Biochemist: What are the two sequences?

Structural biologist: The target is a PqqD family protein from Gemmatimonadota, possibly a single domain: MLPRPSESAIFRALPEGGVLFSTTSEVYFGVNTVGARIWELLPPATRTFDELCAALVADYSDVSAEVVRGDARRFLEQLAANGLVTPPRPEDDASDATRP

The starting antibody Fv is: VH: EVQLQESGPSLVKPSQTLSLTCSVTGDSRSALHGSWIRKFPGNKLEYMGYIDPDGDTYYHPSLKSRISITRDTSKNQHYLQLSSVTTEDTATYYCANYLLQYWGEGTLVTVSA VL: DIVLTQSPATLSVTPGDSVSLSCRASQSISDDLHWYQQKSHESPRLLIKYASELESGIPSRFSGSGSGTDFTLSINSVETEDFGMYFCQQSESFPLTFGGGTKLEIK

Structure prediction before any mutation:
């Protein structure tokens, strides 16, 4: 499952990547250009992790698919640990997952 | 270092509501989300549901009519309520982070008259 | 729900033996398969994530392989501290599900 940007996450692009800010944890998260690209590719831009990795491999052709996949997962784990992403909403439970 | 700890009554009577607390220490960001898992006698594990960083909840379909997961971010806690319990709800209950990397110690809840 | 079937149910070995534990998914789960160890009176401990990635702090004698529907946890030269229950868990789709477990016990 590919997580989505949290409603509490604010991203600002910079020339060499970007900065993420969580309004709930009040922590700033600097990301490099690859991290900024991963953030852009999160849903709805891609739907699955395999789609996200395929897009990264296309963007960064000098890096093996195995390295891309590992680095993307490590980055997504960091985002999840900091409350910057939420899991996808199950289709069967869309009404229960809808926020007020 | 993230630490999770379950607390609550170890005995609950049939038809009552089971209520447990997960206290998170060591990182307040990890208190924004959490999962509940239970292990039945016989070593069967069941993922019960979770609350995400935005406060949305997702429940196992078999529990959906009886389960509630909530949180209090000011206390770094999240809570499990399971209503209308039967002896089949006897299990060890764990809280964990969303990715199931960090687990509490678990608390045995026995449902008995 | 995605069903995970672990085999064997029990595996009896002598310390120093190398073993493999199997997990089969009822449908393709890509590499969204994780392995946990649970010893008596302890909480589950994550060993392997995404089929083959060793979790930080886990001894290198543990390794994982597979994708799609068939997954293997390998322990090279079992140590006495390794005896206990092993569970696989999938994160491809909600609800998250666990396998029935394999008990690794001393022969």
């Amino acid at each position: 499952m590919l997580p989505r940007p949290s409603e509490s996450a604010i991203f600002r692009a910079l020339p060499e990547g970007g900065v993420l800010f969580s309004t709930t944890s009040e922590v700033y998260f600097g990301v490099n250009t690859v991290g900024a690209r991963i953030w852009e590719l999160l849903p709805p831009a891609t739907r699955t992790f395999d789609e996200l990795c395929a897009a990264l491999v296309a963007d960064y052709s000098d890096v093996s698919a195995e390295v891309v996949r590992g680095d993307a997962r490590r980055f997504l784990e960091q985002l999840a640990a900091n409350g910057l992403v939420t899991p996808p909403r199950p289709e069967d439970d869309a009404s229960d997952a809808t926020r007020p | 270092e993230v630490q999770l700890q379950e607390s609550g009554p170890s005995l609950v009577k049939p038809s009552q509501t089971l209520s447990l607390t997960c206290s998170v220490t060591g990182d307040s960001r990890s208190a924004l989300h959490g999962s509940w898992i239970r292990k039945f006698p016989g070593n069967k594990l069941e993922y019960m549901g979770y609350i995400d960083p935005d406060g949305d909840t997702y429940y196992h379909p078999s529990l959906k009519s009886r389960i509630s997961i909530t949180r209090d971010t000011s206390k770094n806690q999240h809570y499990l309520q399971l209503s209308s319990v039967t002896t089949e709800d006897t299990a060890t209950y764990y809280c964990a982070n969303y990715l199931l990397q960090y687990w509490g110690e678990g608390t045995l809840v026995t449902v008995s008259a | 729900d995605i069903v995970l079937t672990q085999s064997p149910a029990t595996l009896s070995v002598t310390p120093g033996d190398s073993v493999s534990l199997s997990c089969r998914a009822s449908q393709s789960i890509s590499d969204d398969l994780h392995w946990y160890q649970q010893k008596s009176h302890e909480s589950p401990r994550l060993l392997i994530k995404y089929a083959s990635e060793l979790e930080s702090g886990i001894p290198s004698r543990f390794s994982g392989s597979g994708s799609g529907t068939d997954f293997t946890l390998s322990i090279n030269s079992v140590e006495t501290e390794d005896f206990g229950m092993y569970f696989c868990q999938q994160s491809e789709s909600f609800p998250l599900t666990f396998g029935g477990g394999t008990k690794l016990e001393i022969k």

Biochemist: And the site?

Structural biologist: It spans the target's N-terminus, the area around Thr24, a helical face from Arg69 to Ala81, and the proline-rich stretch after Gly83. Antibody residues are marked HC (heavy chain) or LC (light chain), and unmarked residues are the target's, all numbered sequentially along each chain. The structures and effects on binding are a prediction model's presumably reasonable guesses, not measurements.

Biochemist: How does HC p.Tyr59His + LC p.Ser93Lys compare with the start?

Structural biologist: It is about level by the score. HC position 59 makes no steady contact with either side chain, and LC position 93 only grazes Met1 before and after. The parent sequence stays.

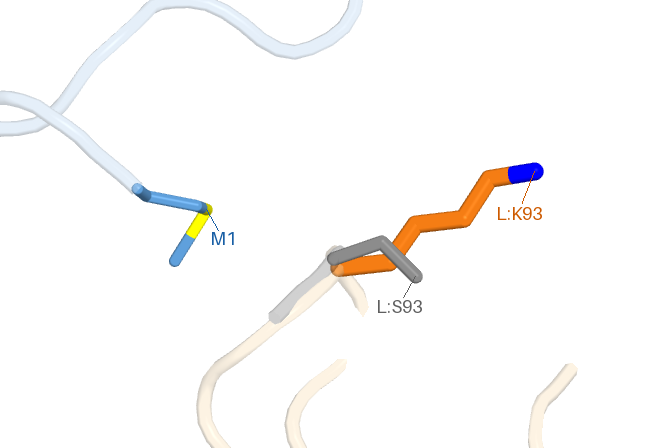
LC p.Ser93Lys beside Met1, with the old side chain gray, the new one orange and the target blue. The close-ups each come from a single predicted structure, whose polar contacts are dashed; the text goes by what most predictions agree on, which may be fewer bonds.

Biochemist: What about HC p.Arg29Ser + HC p.Asp54Glu?

Structural biologist: That design is inferior by the score. HC Arg29 lies against Val27 and hydrogen bonds to Asn82; the short serine gives up both, though it bonds to the Ala81 backbone. HC Glu54 gains a salt bridge with Arg99 but loses the aspartate's hydrogen bond to Ser6. Either trade could be responsible.

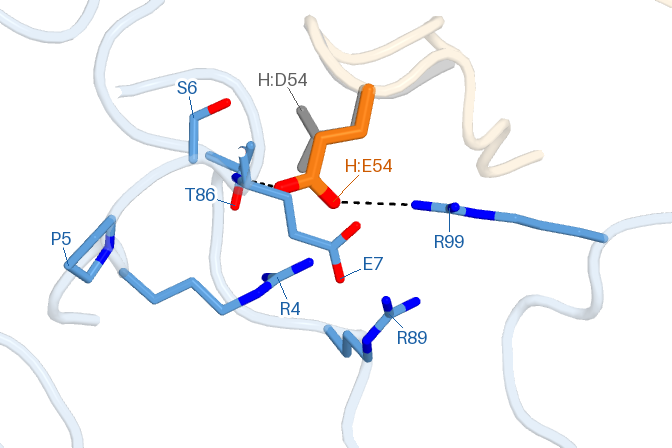
HC p.Asp54Glu with Ser6, Glu7, Thr86 and Arg99.

Biochemist: And HC p.Tyr98Phe + LC p.Tyr50Gln?

Structural biologist: These are expected to reduce affinity sharply, and no reliable complex is predicted. In the parent sequence, HC Tyr98 rests on Pro87 and LC Tyr50 on Arg73. Aromatic rings suit both proline and arginine, so losing the LC ring may matter, but so may losing the HC hydroxyl.

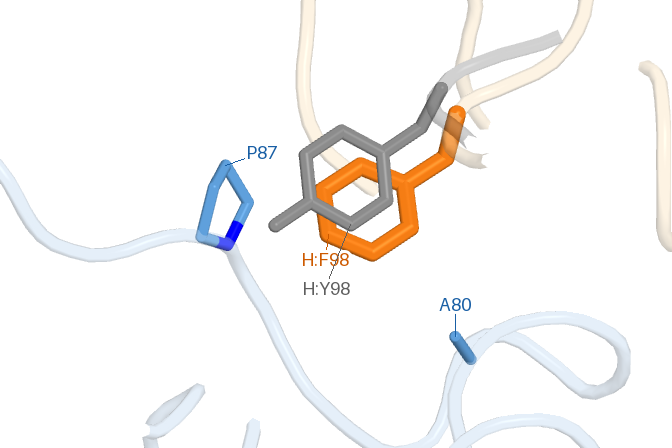
HC p.Tyr98Phe with Ala80 and Pro87.

Biochemist: What happens with HC p.Asp56Tyr + HC p.Leu99Ile?

Structural biologist: Predicted affinity hardly moves. HC position 56, in CDR-H2, exchanges its salt bridge with Arg89 for packing against that arginine and a hydrogen bond to Asp93. HC position 99 switches from Glu77 to Ala80. The exchanges may balance, and neither is kept.

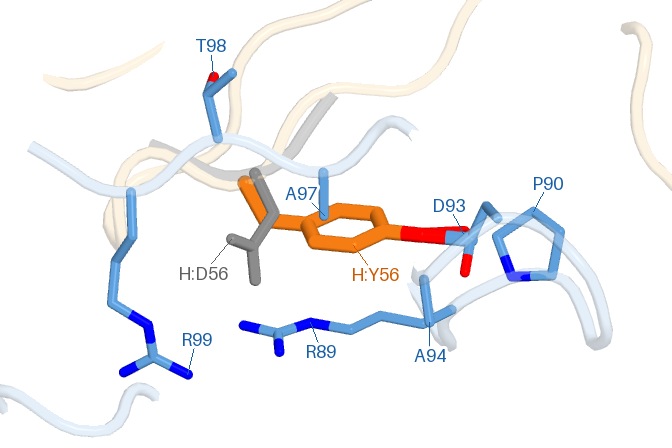
HC p.Asp56Tyr with Arg89, Asp93 and Arg99.

Biochemist: How does HC p.Leu32Gln + LC p.Lys49Tyr fare?

Structural biologist: By the score, it is inferior. HC Gln32 keeps the leucine's contact with Thr24, adds a hydrogen bond to it and reaches Ser25. At LC framework position 49, however, the salt bridge with Glu77 becomes a neutral hydrogen bond with packing, and the pose shifts. The lost charge pairing is a plausible cost.

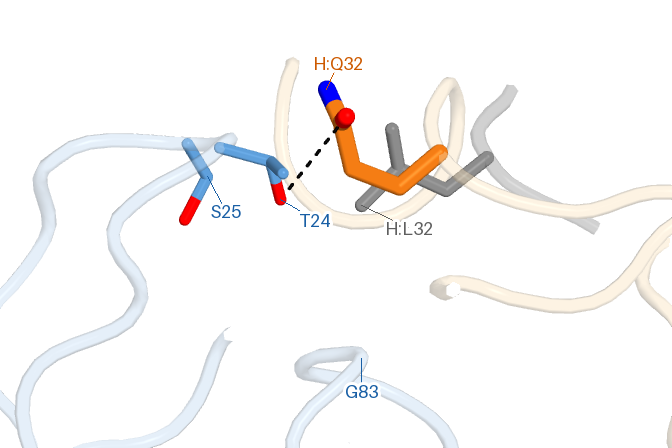
HC p.Leu32Gln with Thr24, Ser25 and Gly83.

Biochemist: What of LC p.Asp31Tyr + LC p.Ser93Ala?

Structural biologist: The pair is expected to reduce affinity. LC Asp31, in CDR-L1, forms salt bridges with Arg69 and Arg73, whereas tyrosine merely brushes Arg73. Neighbouring LC Asp32 loses its bridge too. LC Ala93 gives up only a faint touch on Met1, so I suspect the missing acid.

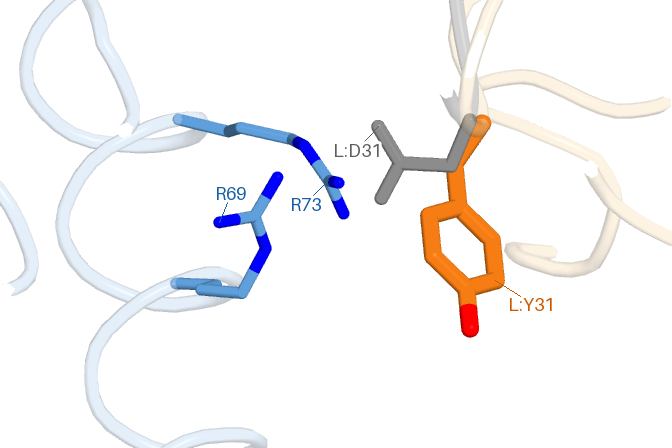
LC p.Asp31Tyr with Arg69 and Arg73.

Biochemist: And HC p.His33Asn + HC p.Pro53Val?

Structural biologist: This design is superior by the score and becomes the parent sequence. HC Asn33 loses the histidine's hydrogen bond to the Ala80 backbone, while HC Val53 sits on Gly83 and Thr86 as proline does. Elsewhere, HC Leu32 reaches Ser25 and LC Phe94 reaches Met1. The contacts offer no clear explanation for the gain.

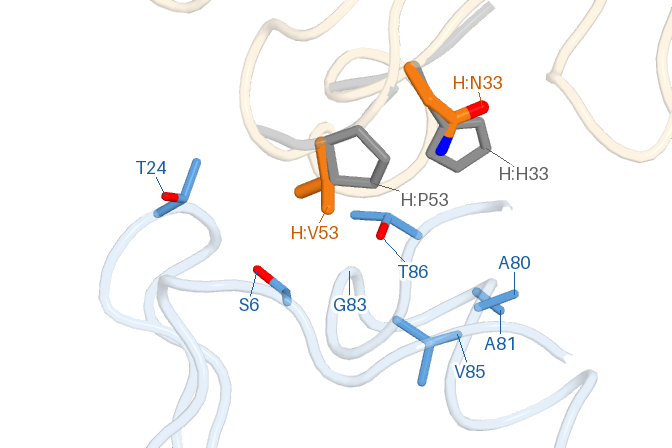
HC p.Pro53Val and HC p.His33Asn with Ala80, Gly83, Val85 and Thr86.

Biochemist: What does LC p.Asp31Asn + LC p.Lys49Phe do?

Structural biologist: A large reduction in affinity is expected. LC Asn31 hydrogen bonds to Asp50 instead of pairing with the arginines, and LC Phe49 lies on Arg73 instead of pairing with Glu77. The pose shifts, and LC Tyr50 leaves Arg73. Asparagine is nearly aspartate's shape, which suggests that charge matters, although both substitutions remove one.

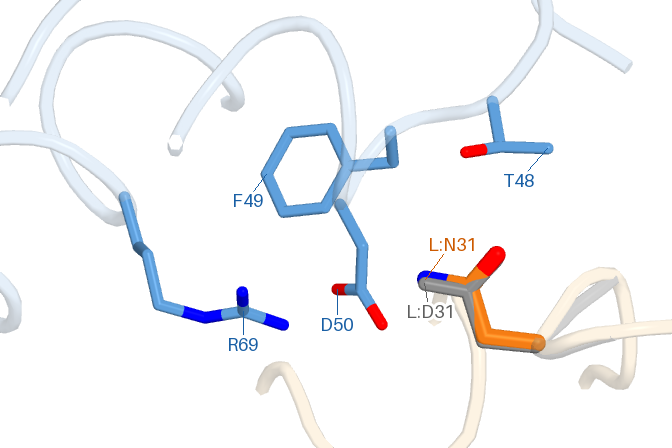
LC p.Asp31Asn with Asp50 and Arg69, the old binder laid onto the new pose.

Biochemist: How about HC p.Tyr98Asp + LC p.Glu53Asp?

Structural biologist: It comes out inferior by the score. HC Tyr98, in CDR-H3, covers Ala80 and Pro87 in this parent sequence; aspartate reaches only Pro87 and brings charge to a nonpolar patch. LC Asp53 withdraws from the like-charged Glu77, but any relief appears insufficient.

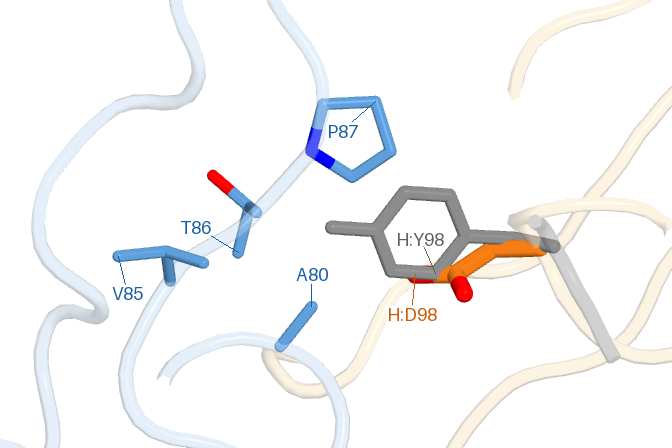
HC p.Tyr98Asp with Ala80, Val85, Thr86 and Pro87.

Biochemist: And HC p.Tyr98Ser + LC p.Ser91Thr + LC p.Leu96Phe?

Structural biologist: Together they are expected to reduce affinity. HC Ser98 holds neither Ala80 nor Pro87, probably because it is too short. In CDR-L3, LC Thr91 skims Met1 as serine does, and LC Phe96 loses the leucine's marginal contact there. The tyrosine is the likeliest loss, though it is not isolated.

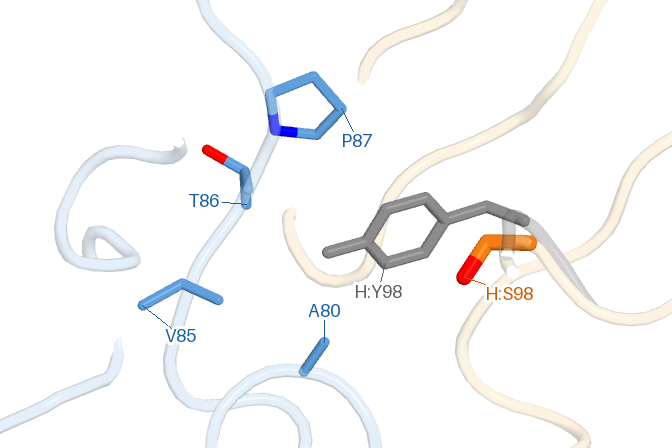
HC p.Tyr98Ser with Ala80, Val85, Thr86 and Pro87.

Biochemist: What is the result of HC p.Gly34Leu + LC p.Asp32Glu + LC p.Glu92Asp?

Structural biologist: They are expected to enhance affinity, and all enter the parent sequence. LC Glu32 keeps the Arg73 salt bridge and, perhaps through its extra length, hydrogen bonds to the Met1 backbone. LC position 92 still only grazes Met1. HC position 34 has no steady contact either way, but its CDR-H1 neighbours change: HC Arg29 gains Ser25, HC Ser30 engages Ala81, and HC Leu32 leaves Thr24 and Ser25. The credit cannot be divided.

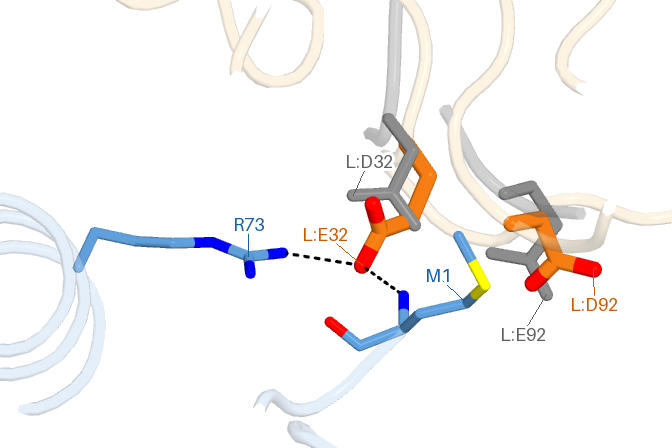
LC p.Asp32Glu and LC p.Glu92Asp with Met1 and Arg73.

Biochemist: What about HC p.Asn33His + LC p.Phe94Leu?

Structural biologist: The design is superior by the score, so both carry forward. In the parent sequence, HC Asn33 bonds to the Val85 backbone and touches Pro87; the restored histidine keeps only Pro87. LC Leu94 retains Met1 but drops the phenylalanine's contacts with Pro88 and Pro90. HC Tyr98 regains Ala80, yet the changes are mostly losses and do not explain the result.

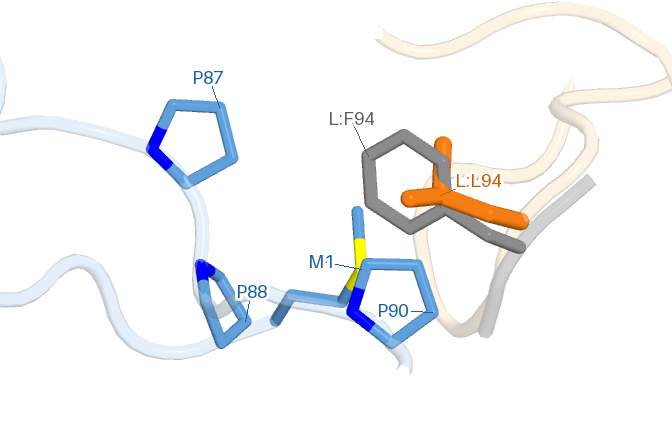
LC p.Phe94Leu with Met1, Pro87, Pro88 and Pro90.

Biochemist: How does HC p.Tyr58Trp + LC p.Leu96Met compare?

Structural biologist: The score is essentially unchanged, and the parent sequence stands. HC Tyr58 packs against Pro90, which the larger tryptophan only brushes. LC position 96 remains at the fringe of Met1. Extra bulk seems to add nothing here.

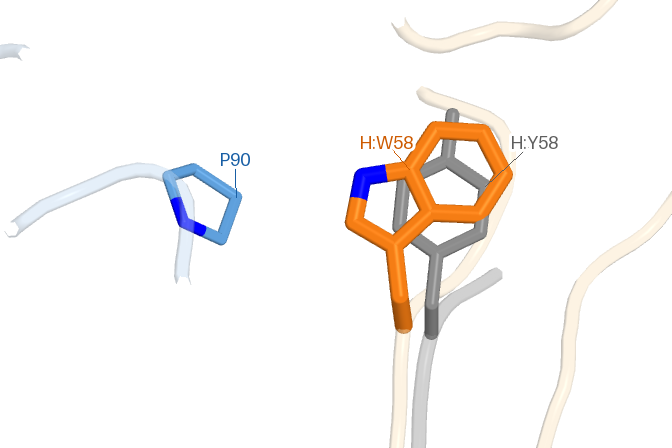
HC p.Tyr58Trp beside Pro90.

Biochemist: And HC p.Leu32Pro + LC p.Ser30Ile?

Structural biologist: That is far inferior by the score. HC Leu32 touches Ser25 in this parent sequence, whereas proline meets Ala81 and Gly83. The pose shifts, separating HC Ser30 from Ala81, HC Tyr98 from Ala80 and LC Glu32 from Met1. LC position 30 barely reaches Asp50 and Arg69 either way, so proline's constraint on the CDR-H1 backbone is my suspect.

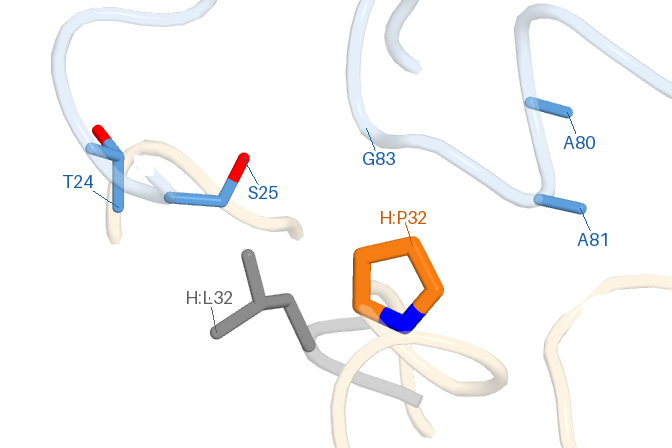
HC p.Leu32Pro with Ser25, Ala81 and Gly83.

Biochemist: What happens with LC p.Glu32Lys + LC p.Tyr50Leu + LC p.Ser91Ile?

Structural biologist: Affinity is expected to fall steeply, with no dependable pose to inspect. The design puts a positive charge where LC Glu32 pairs with Arg73 and removes the LC Tyr50 ring from that same arginine. It also adds bulk where the LC Ser91 backbone bonds to Met1. Any of these could contribute.

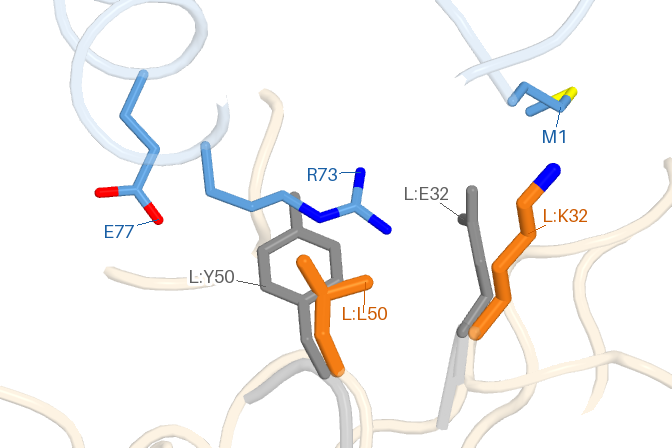
LC p.Tyr50Leu and LC p.Glu32Lys with Met1, Arg73 and Glu77, the variant laid onto the earlier design's pose.

Biochemist: Which design is best overall?

Structural biologist: The one carrying HC p.Gly34Leu + HC p.Pro53Val + LC p.Asp32Glu + LC p.Glu92Asp + LC p.Phe94Leu, with HC His33 restored. It is far superior to the start by the score, and its interface is confidently predicted.

Its sequence is: VH: EVQLQESGPSLVKPSQTLSLTCSVTGDSRSALHLSWIRKFPGNKLEYMGYIDVDGDTYYHPSLKSRISITRDTSKNQHYLQLSSVTTEDTATYYCANYLLQYWGEGTLVTVSA VL: DIVLTQSPATLSVTPGDSVSLSCRASQSISDELHWYQQKSHESPRLLIKYASELESGIPSRFSGSGSGTDFTLSINSVETEDFGMYFCQQSDSLPLTFGGGTKLEIK

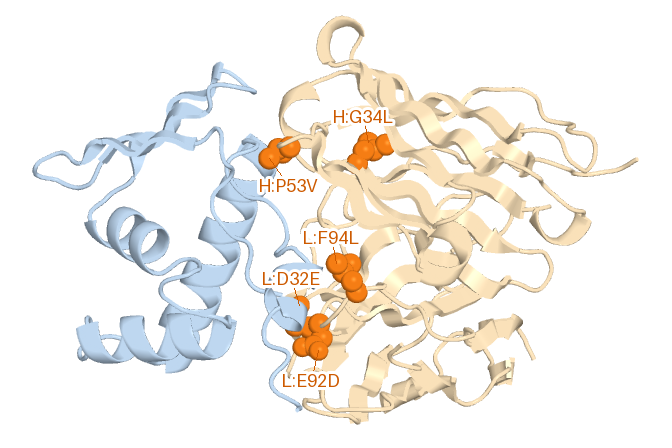
The final complex, with the target pale blue, the binder pale orange and side chains that differ from the start as orange spheres.

Biochemist: So what does this target want from a binder?

Structural biologist: The predictions favor complementary charges along the helical face: acids at LC positions 31 and 32 for Arg69 and Arg73, and LC Lys49 for Glu77. They favor tyrosine at LC position 50 against Arg73 and at HC position 98 across Ala80 and Pro87, with HC His33 and HC Tyr50 also meeting Pro87. HC Val53 covers Gly83, HC Asp54 hydrogen bonds to Ser6, and LC Glu32, LC Ser91 and LC Leu94 hold Met1.

They disfavor neutralizing or reversing those LC charges, replacing LC Tyr50 or HC Tyr98, and putting glutamine or proline at HC position 32. HC positions 56, 58, 59 and 99 look more tolerant. Since substitutions always come in groups, each preference remains an inference.